Shaping a minibinder against a DUF4375 domain-containing protein

A phenylalanine flanked by aspartates was the landmark of this site on a bacterial DUF4375 domain-containing protein. It sat in an acidic loop, beside a hydrophobic patch formed by strands and a helix. All structures and outcomes here came from computation, and no affinity was measured.

Target sequence: MGFMRDIEILWDDLLEAFENPETALAYFLDRETGDIFAVPSDFDDDDFWREMEESEDRFLRIPGFDYDQERLLLHEFIRGLDNASLKGMLLRSFEGKKPYGRLDEILSFYPEEFDRYMAMKEELISDRARRWLEENDLFGAEEEDF

Starting binder, 64 residues: QFSREEEEEQKERVYAVVRSLRPTFTLAEFLQLFAFYVRAVAAGRALTEEEIERYIERIRARRQ

The two are predicted to dock like this:
Amino acid sequence: MGFMRDIEILWDDLLEAFENPETALAYFLDRETGDIFAVPSDFDDDDFWREMEESEDRFLRIPGFDYDQERLLLHEFIRGLDNASLKGMLLRSFEGKKPYGRLDEILSFYPEEFDRYMAMKEELISDRARRWLEENDLFGAEEEDF
Amino acid sequence: QFSREEEEEQKERVYAVVRSLRPTFTLAEFLQLFAFYVRAVAAGRALTEEEIERYIERIRARRQ
Repeated sequence: MGFMRDIEILWDDLLEAFENPETALAYFLDRETGDIFAVPSDFDDDDFWREMEESEDRFLRIPGFDYDQERLLLHEFIRGLDNASLKGMLLRSFEGKKPYGRLDEILSFYPEEFDRYMAMKEELISDRARRWLEENDLFGAEEEDF
Repeated sequence: QFSREEEEEQKERVYAVVRSLRPTFTLAEFLQLFAFYVRAVAAGRALTEEEIERYIERIRARRQ
């Protein structure tokens, strides 16, 4: 009689995949082993990418922290700001535009707010990773208990 | 450390190797090779041909 194998997924590797900005790499989980792989997304071999698509029930694509996710986080962060000057500056910087390195430049002058942004980002990424594991019926991932 | 020109040369070499292995490597084995390459780049290291060949042999050894 066979059991489904317990799969151990390393939490730090999973978080790295969910932090991926989706500009150069595509991350995959091998459902059979729990291993996580990063692949250059510009690899110009159509047969390779077709095989990945045909094997999606084994090699699961991990959604990264792309532009849409960053934009959602920024809007939540800005809504929670008490500093009206910083809030106004950030709102003007992101009027329908893609966030740039300007966020790092601006927040470098507001270290406490920068720390809060990073903490919000970590929490969002962790929540997305846990939900993704649940949606895909994956076992063996380690989580923080609170 | 290595330059952007060296990174592009390494990339082209690795991509050529991956394509050349297609009839003999499974998808899982390609993913392992790509992961090895990506980790080297993240560490700022250029892979030598010897390192790549050794890693390919490690992958082949796992087939048993």

The binder's first helix ran along that loop, placing Tyr15, Val18 and Arg19 against target Phe43, while Lys11, Arg19 and Arg22 formed salt bridges with nearby acids. Its second helix laid Leu27, Leu31, Phe34 and Val38 across the hydrophobic patch. Each candidate was made from the best design so far, called the reference, and compared with it.

The first candidate was Y15W/L31W/Q32L, and it was predicted to bind far less readily. Binder Tyr15 had hydrogen-bonded to target Asp42, Leu31 had nestled against target Phe37, Met52 and Phe59, and Gln32 had rested on Phe37. No reliable pose emerged. The tryptophans may have been too bulky, though neither was tested alone.

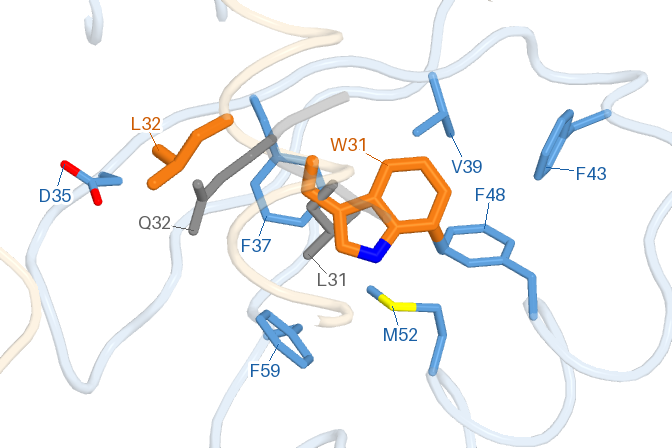
L31W and Q32L near target Phe37, Met52 and Phe59, with old side chains gray, new ones orange and target residues blue. Throughout, dashed lines are the polar contacts of just the one model drawn; the text goes by what most predictions agree on, which may be fewer bonds.

In the L27M/Q32P/A35I variant, the modelled hold on the target was much weaker, with no dependable placement. Binder Leu27 had lain against target Phe48, Glu51, Met52 and Phe59, whereas Ala35 had only grazed the strand. Proline lacks a backbone NH, so Pro32 could have distorted the second helix, whatever the other substitutions did.

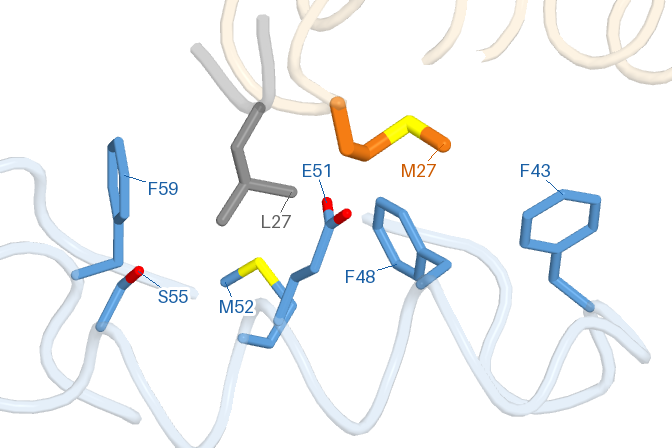
L27M overlaid on the reference pose, beside target Phe48, Glu51, Met52 and Phe59.

The thing to know about Y15F/V17T/A28L is that it strengthened the predicted interaction. Binder Phe15 gave up the hydrogen bond to target Asp42 but kept the ring contacts with Pro40, Asp42 and Phe43. Where Ala28 had scarcely reached target Arg58 and Phe59, Leu28 settled against Phe37 and Phe59. That extra hydrophobic cover was a plausible source of the gain, since position 17 made no lasting contact, but it was not isolated. This became the reference.

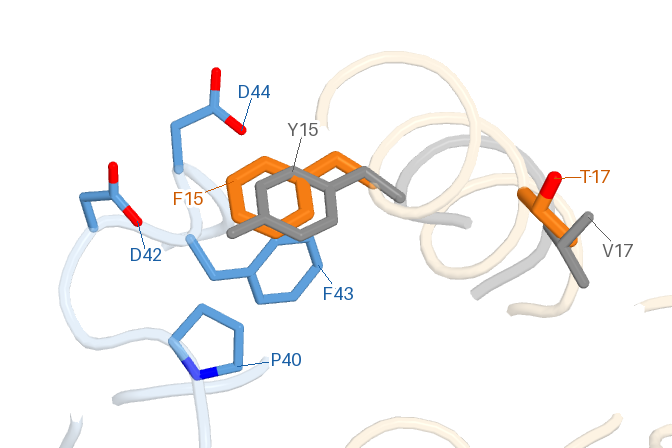
Y15F and V17T, with target Pro40, Asp42, Phe43 and Asp44.

F15Y/L31D/F34K seemed to hurt predicted binding badly, leaving no trustworthy pose. Tyrosine at binder position 15 had been accommodated at the start, so suspicion fell on the new charges. They replaced Leu31 and Phe34, the latter seated among target Val39, Pro40, Phe43 and Phe48, where shedding water would be costly for a charged group.

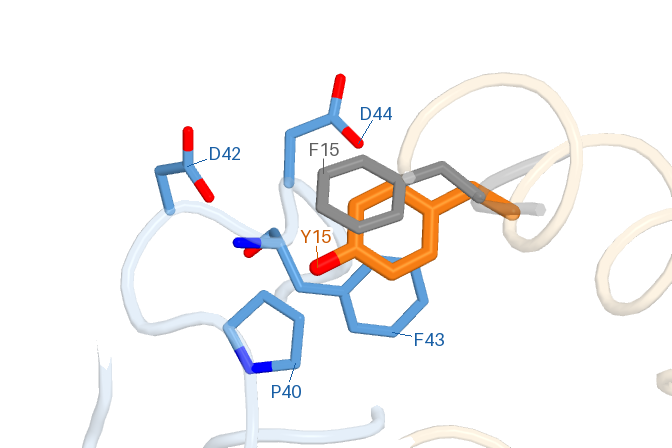
F15Y overlaid on the reference pose, near target Pro40, Asp42 and Phe43.

With R22I/L28A, the binder was expected to engage the target far less readily. Binder Arg22 had formed salt bridges with target Asp45 and Glu51, while Ile22 only brushed Asp45. Returning to Ala28 also gave up the packing on target Phe37 and Phe59. Charge pairing and hydrophobic cover went together, so their shares could not be separated.

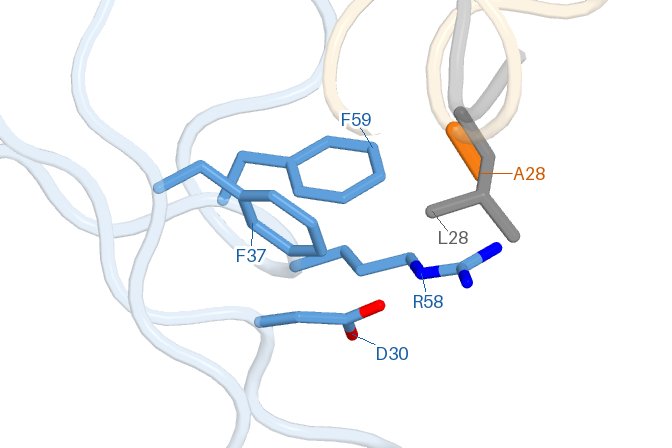
L28A beside target Phe37, Arg58 and Phe59.

In the R22M/L31M variant, the computed hold was weaker. Binder Met22 leaned on target Phe48 in place of the arginine's salt bridges. Met31 kept the leucine's partners and also reached target Phe28 and Val39. The broader nonpolar contact apparently did not make up for the lost charge, although methionine's flexibility may have carried its own cost.

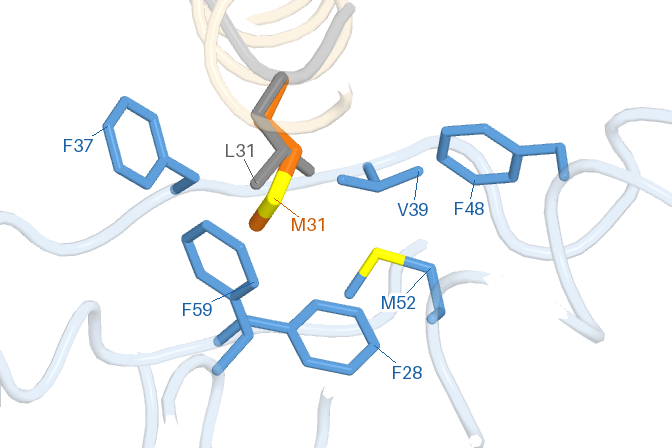
L31M among target Phe28, Phe37, Val39, Met52 and Phe59.

R19P/L27H/L31I greatly weakened the predicted interaction, and no pose could be assigned with confidence. Binder Arg19 had rested on target Phe43 while pairing with Asp44. Proline removed that charge and risked kinking the first helix. Meanwhile, polar histidine and beta-branched isoleucine replaced leucines on the hydrophobic patch, so any of these could have contributed.

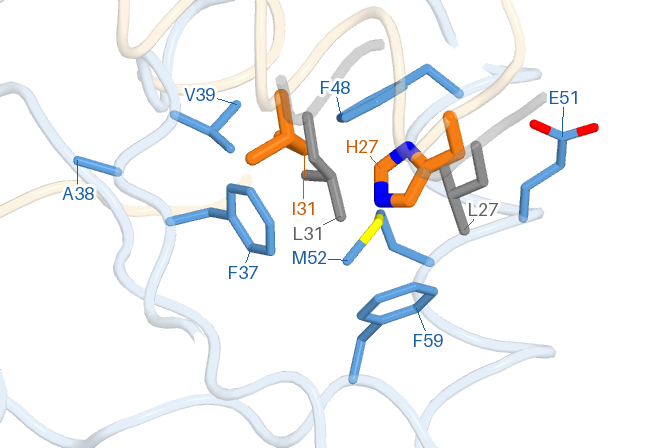
L27H and L31I overlaid on the reference pose, facing target Phe37, Phe48, Met52 and Phe59.

K11A/L31Y looked very damaging to modelled binding. Alanine could not reproduce binder Lys11's salt bridge to target Asp42, and tyrosine brought a large ring and a hydroxyl to Leu31's place by target Phe37, Met52 and Phe59. Without a credible pose, crowding there remained a guess.

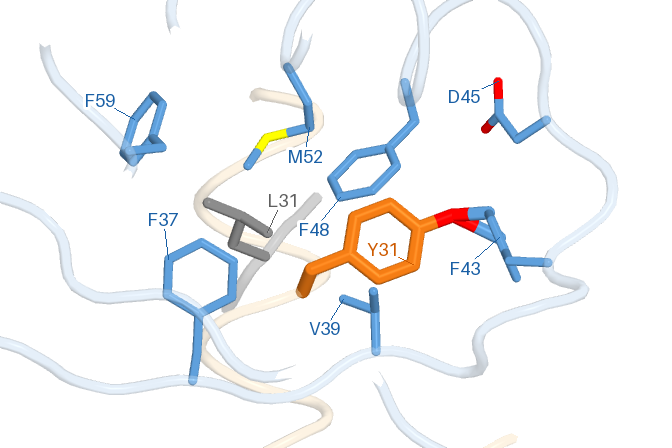
L31Y with target Phe37, Phe48, Met52 and Phe59.

Carrying R19M/L27D, the binder was predicted to bind far less readily and found no convincing placement. Methionine removed the charge that had paired with target Asp44. Aspartate put a carboxylate where binder Leu27 had met target Phe48, Met52 and Phe59, probably a poor fit made worse by nearby target Glu51.

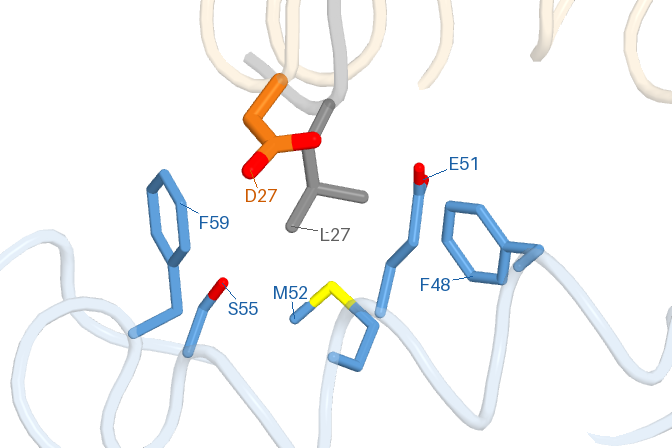
L27D overlaid on the reference pose, next to target Phe48, Glu51, Met52 and Phe59.

In the K11E/Q32A variant, the expected hold was much weaker. The salt bridge from binder Lys11 to target Asp42 gave way to a close approach between negative charges. Ala32 lost the glutamine's light touch on target Phe37, and binder Arg19 picked up contact with Asp45. Repulsion at position 11 was the likeliest explanation.

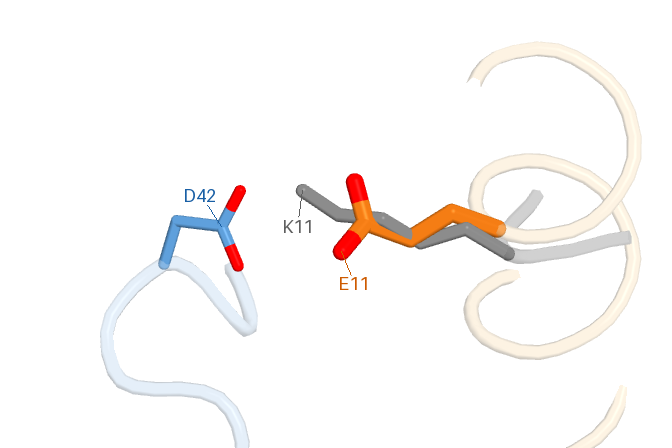
K11E beside target Asp42.

Q32K/A43E left the predicted interaction about where it was. Binder Lys32 lay more fully against target Phe37 than the glutamine had, and Arg22 gained contact with target Phe48. Binder position 43 had no regular partner before or after. The added contacts brought no evident benefit, and the reference stayed.

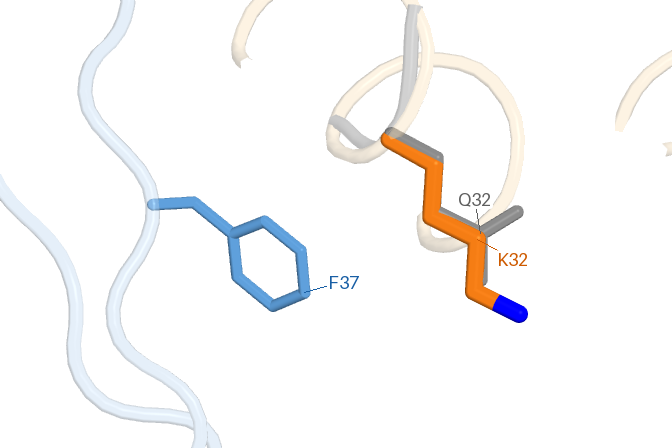
Q32K next to target Phe37.

L31E/F34Y appeared to hurt computed binding severely, with no reliable pose. Glutamate put a charge at binder Leu31's hydrophobic seat, as aspartate had earlier. Tyrosine added a hydroxyl to the binder ring that had fitted among target Val39, Pro40, Phe43 and Phe48. Either might have been costly.

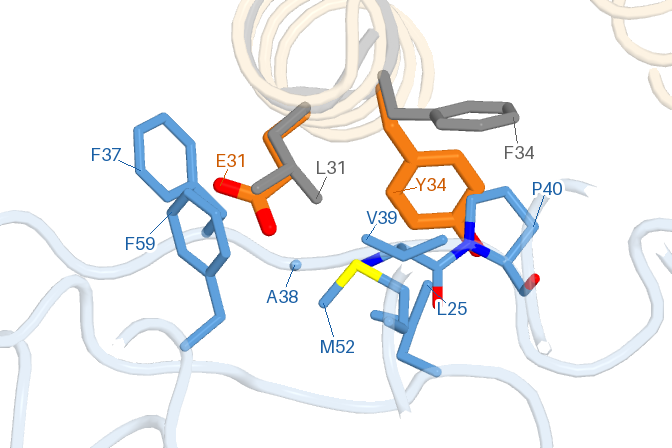
F34Y and L31E overlaid on the reference pose, near target Phe37, Val39, Pro40 and Met52.

With F30R/E49D, the binder was predicted to bind more readily. Binder Phe30 had leaned on target Phe48, whereas Arg30 formed a salt bridge with Glu51. Around it, binder Leu31 gained contact with Phe48, Arg19 reached Asp45, and Arg22 traded its bridge to Asp45 for one to Asp47. Binder position 49 stayed off the interface, so the new positive charge at the patch's acidic rim seemed the likelier cause. This became the reference.

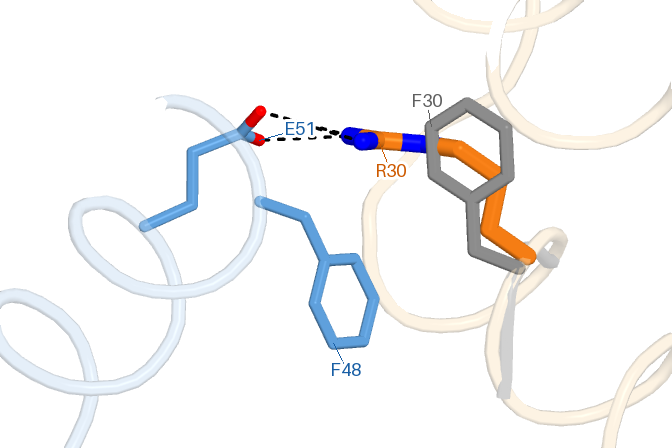
F30R with target Phe48 and Glu51.

In the F2L/E53R variant, the modelled hold was essentially unchanged. Neither binder position, in the N-terminal loop and third helix respectively, had a persistent target contact before or after. Positive charge added away from the site seemed to offer little.

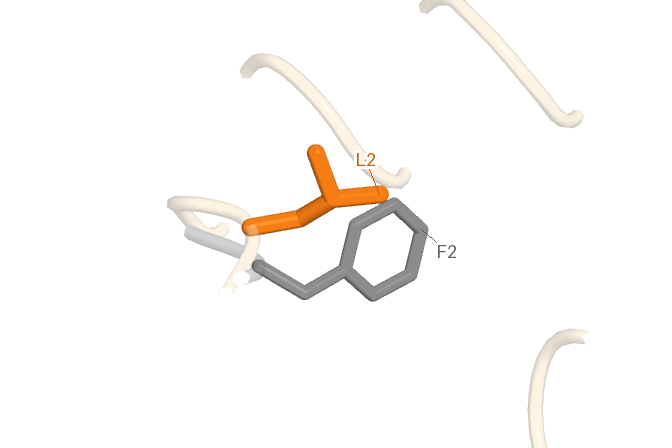
F2L, with no target residue near enough to be drawn.

The point about K11L/R19K/V38W is that it weakened the predicted interaction. Binder Leu11 lost the bridge to target Asp42 and only skimmed Pro40, while Lys19 preserved the arginine's contacts. Trp38 kept target Leu25 and Ala38, reached Pro40 and hydrogen-bonded to the Ala38 backbone. Binder Ala35 gained target Phe37, but Tyr37 came off Pro40. The lost salt bridge may have outweighed the gains, or the tryptophan may have disturbed its neighbours.

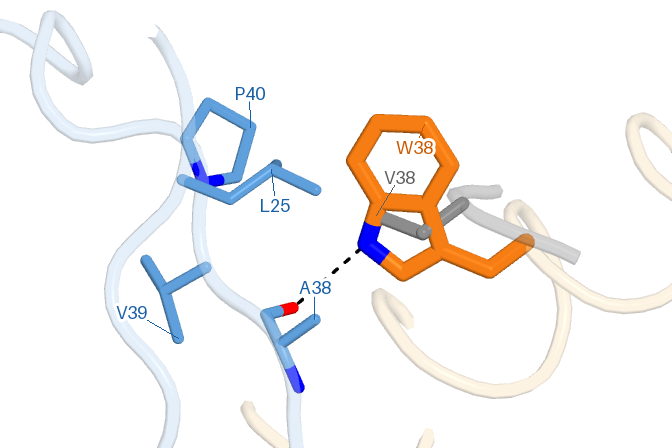
V38W against target Leu25, Ala38, Val39 and Pro40.

R30E/F34Y seemed to do great harm to predicted binding, and no dependable pose remained. Glutamate reversed the binder charge that had paired with target Glu51, inviting repulsion. Tyrosine again replaced binder Phe34 in its nonpolar surroundings, but both its appearances came with a new acid, so its own effect stayed uncertain.

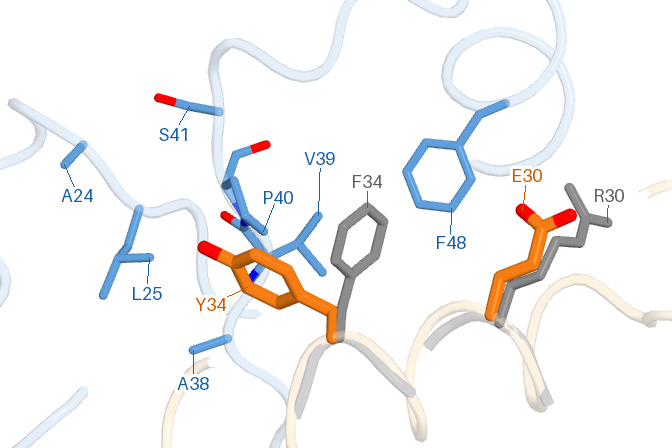
F34Y and R30E overlaid on the reference pose, with target Val39, Pro40 and Phe48.

Given E12T/T48S, the binder was expected to bind much as before. Neither position, in the first helix and a binder loop respectively, engaged the target consistently. Binder Val38 picked up target Pro40 without apparent benefit, and the reference was kept.

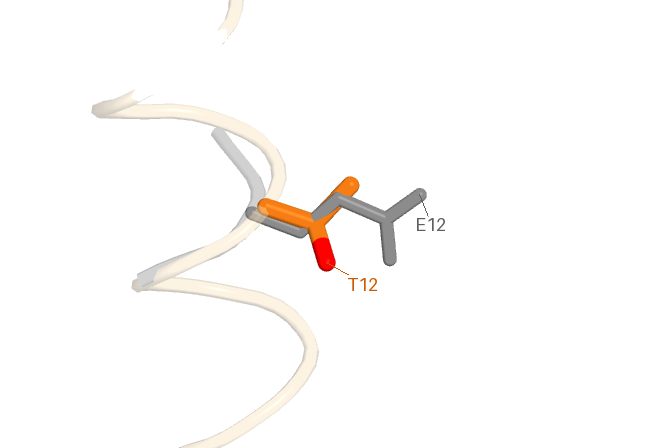
E12T, with no target residue within drawing range.

In the E6Q/Q32R/V38L variant, the computed hold was about the same. Binder Arg32 rested on target Phe37 as the glutamine had, and Leu38 kept the valine's partners, target Leu25 and Ala38. Position 6 remained out of contact, and binder Tyr37 lost target Pro40. This edge of the interface appeared forgiving.

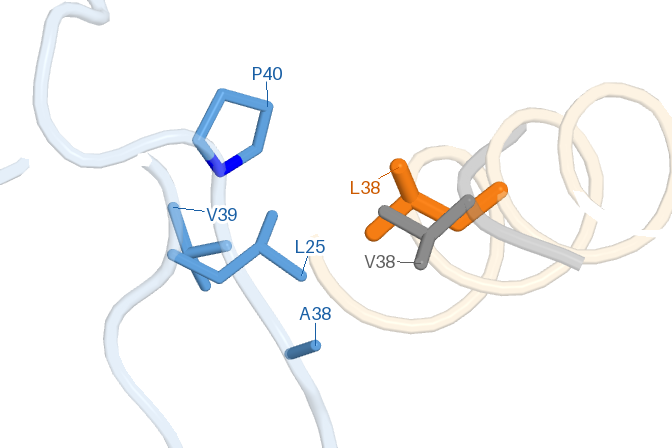
V38L near target Leu25, Ala38 and Pro40.

P23D/I52V/R62A left the predicted interaction more or less alone. Binder position 23 lay in the loop after the first helix, and positions 52 and 62 in the third helix. None made lasting target contact with either side chain, which fitted the result, and none of these substitutions was carried forward.

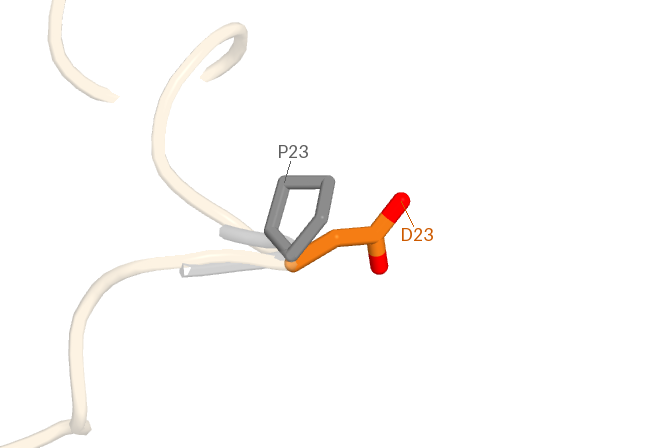
P23D, with no target residue close enough to show.

The best design overall combined Y15F/V17T/A28L with F30R/E49D. It was predicted to bind far better than the starting design, with a confidently modelled interface.

Final binder: QFSREEEEEQKERVFATVRSLRPTFTLLERLQLFAFYVRAVAAGRALTDEEIERYIERIRARRQ

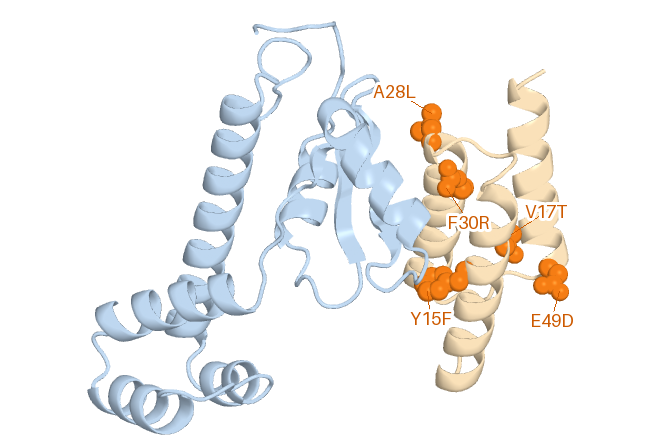
The final complex, with the target pale blue, the binder pale orange and side chains that differ from the start as orange spheres.

Taken together, the predictions favored a hydrophobic centre bordered by positive charge. Binder Leu27, Leu28 and Leu31 covered the patch formed by target Phe37, Phe48, Met52 and Phe59. Phe15 and Phe34 met target Pro40 and Phe43, supported by Val18 on Phe43 and Tyr37 on Pro40. Around them, binder Lys11 paired with target Asp42, Arg19 with Asp44, Arg22 with Asp47 and Arg30 with Glu51. Binder position 32 accepted glutamine, lysine or arginine, and position 38 valine or leucine.

The predictions disfavored candidates that removed or reversed those positive charges, put charges at binder positions 27, 31 or 34, placed a large aromatic at 31, or introduced proline into the contacting helices. Because substitutions always came in groups, these patterns were firmer than any verdict on a single one. The favored recipe was leucines and phenylalanines on the target's nonpolar surface, with a lysine or arginine facing the acids along its rim.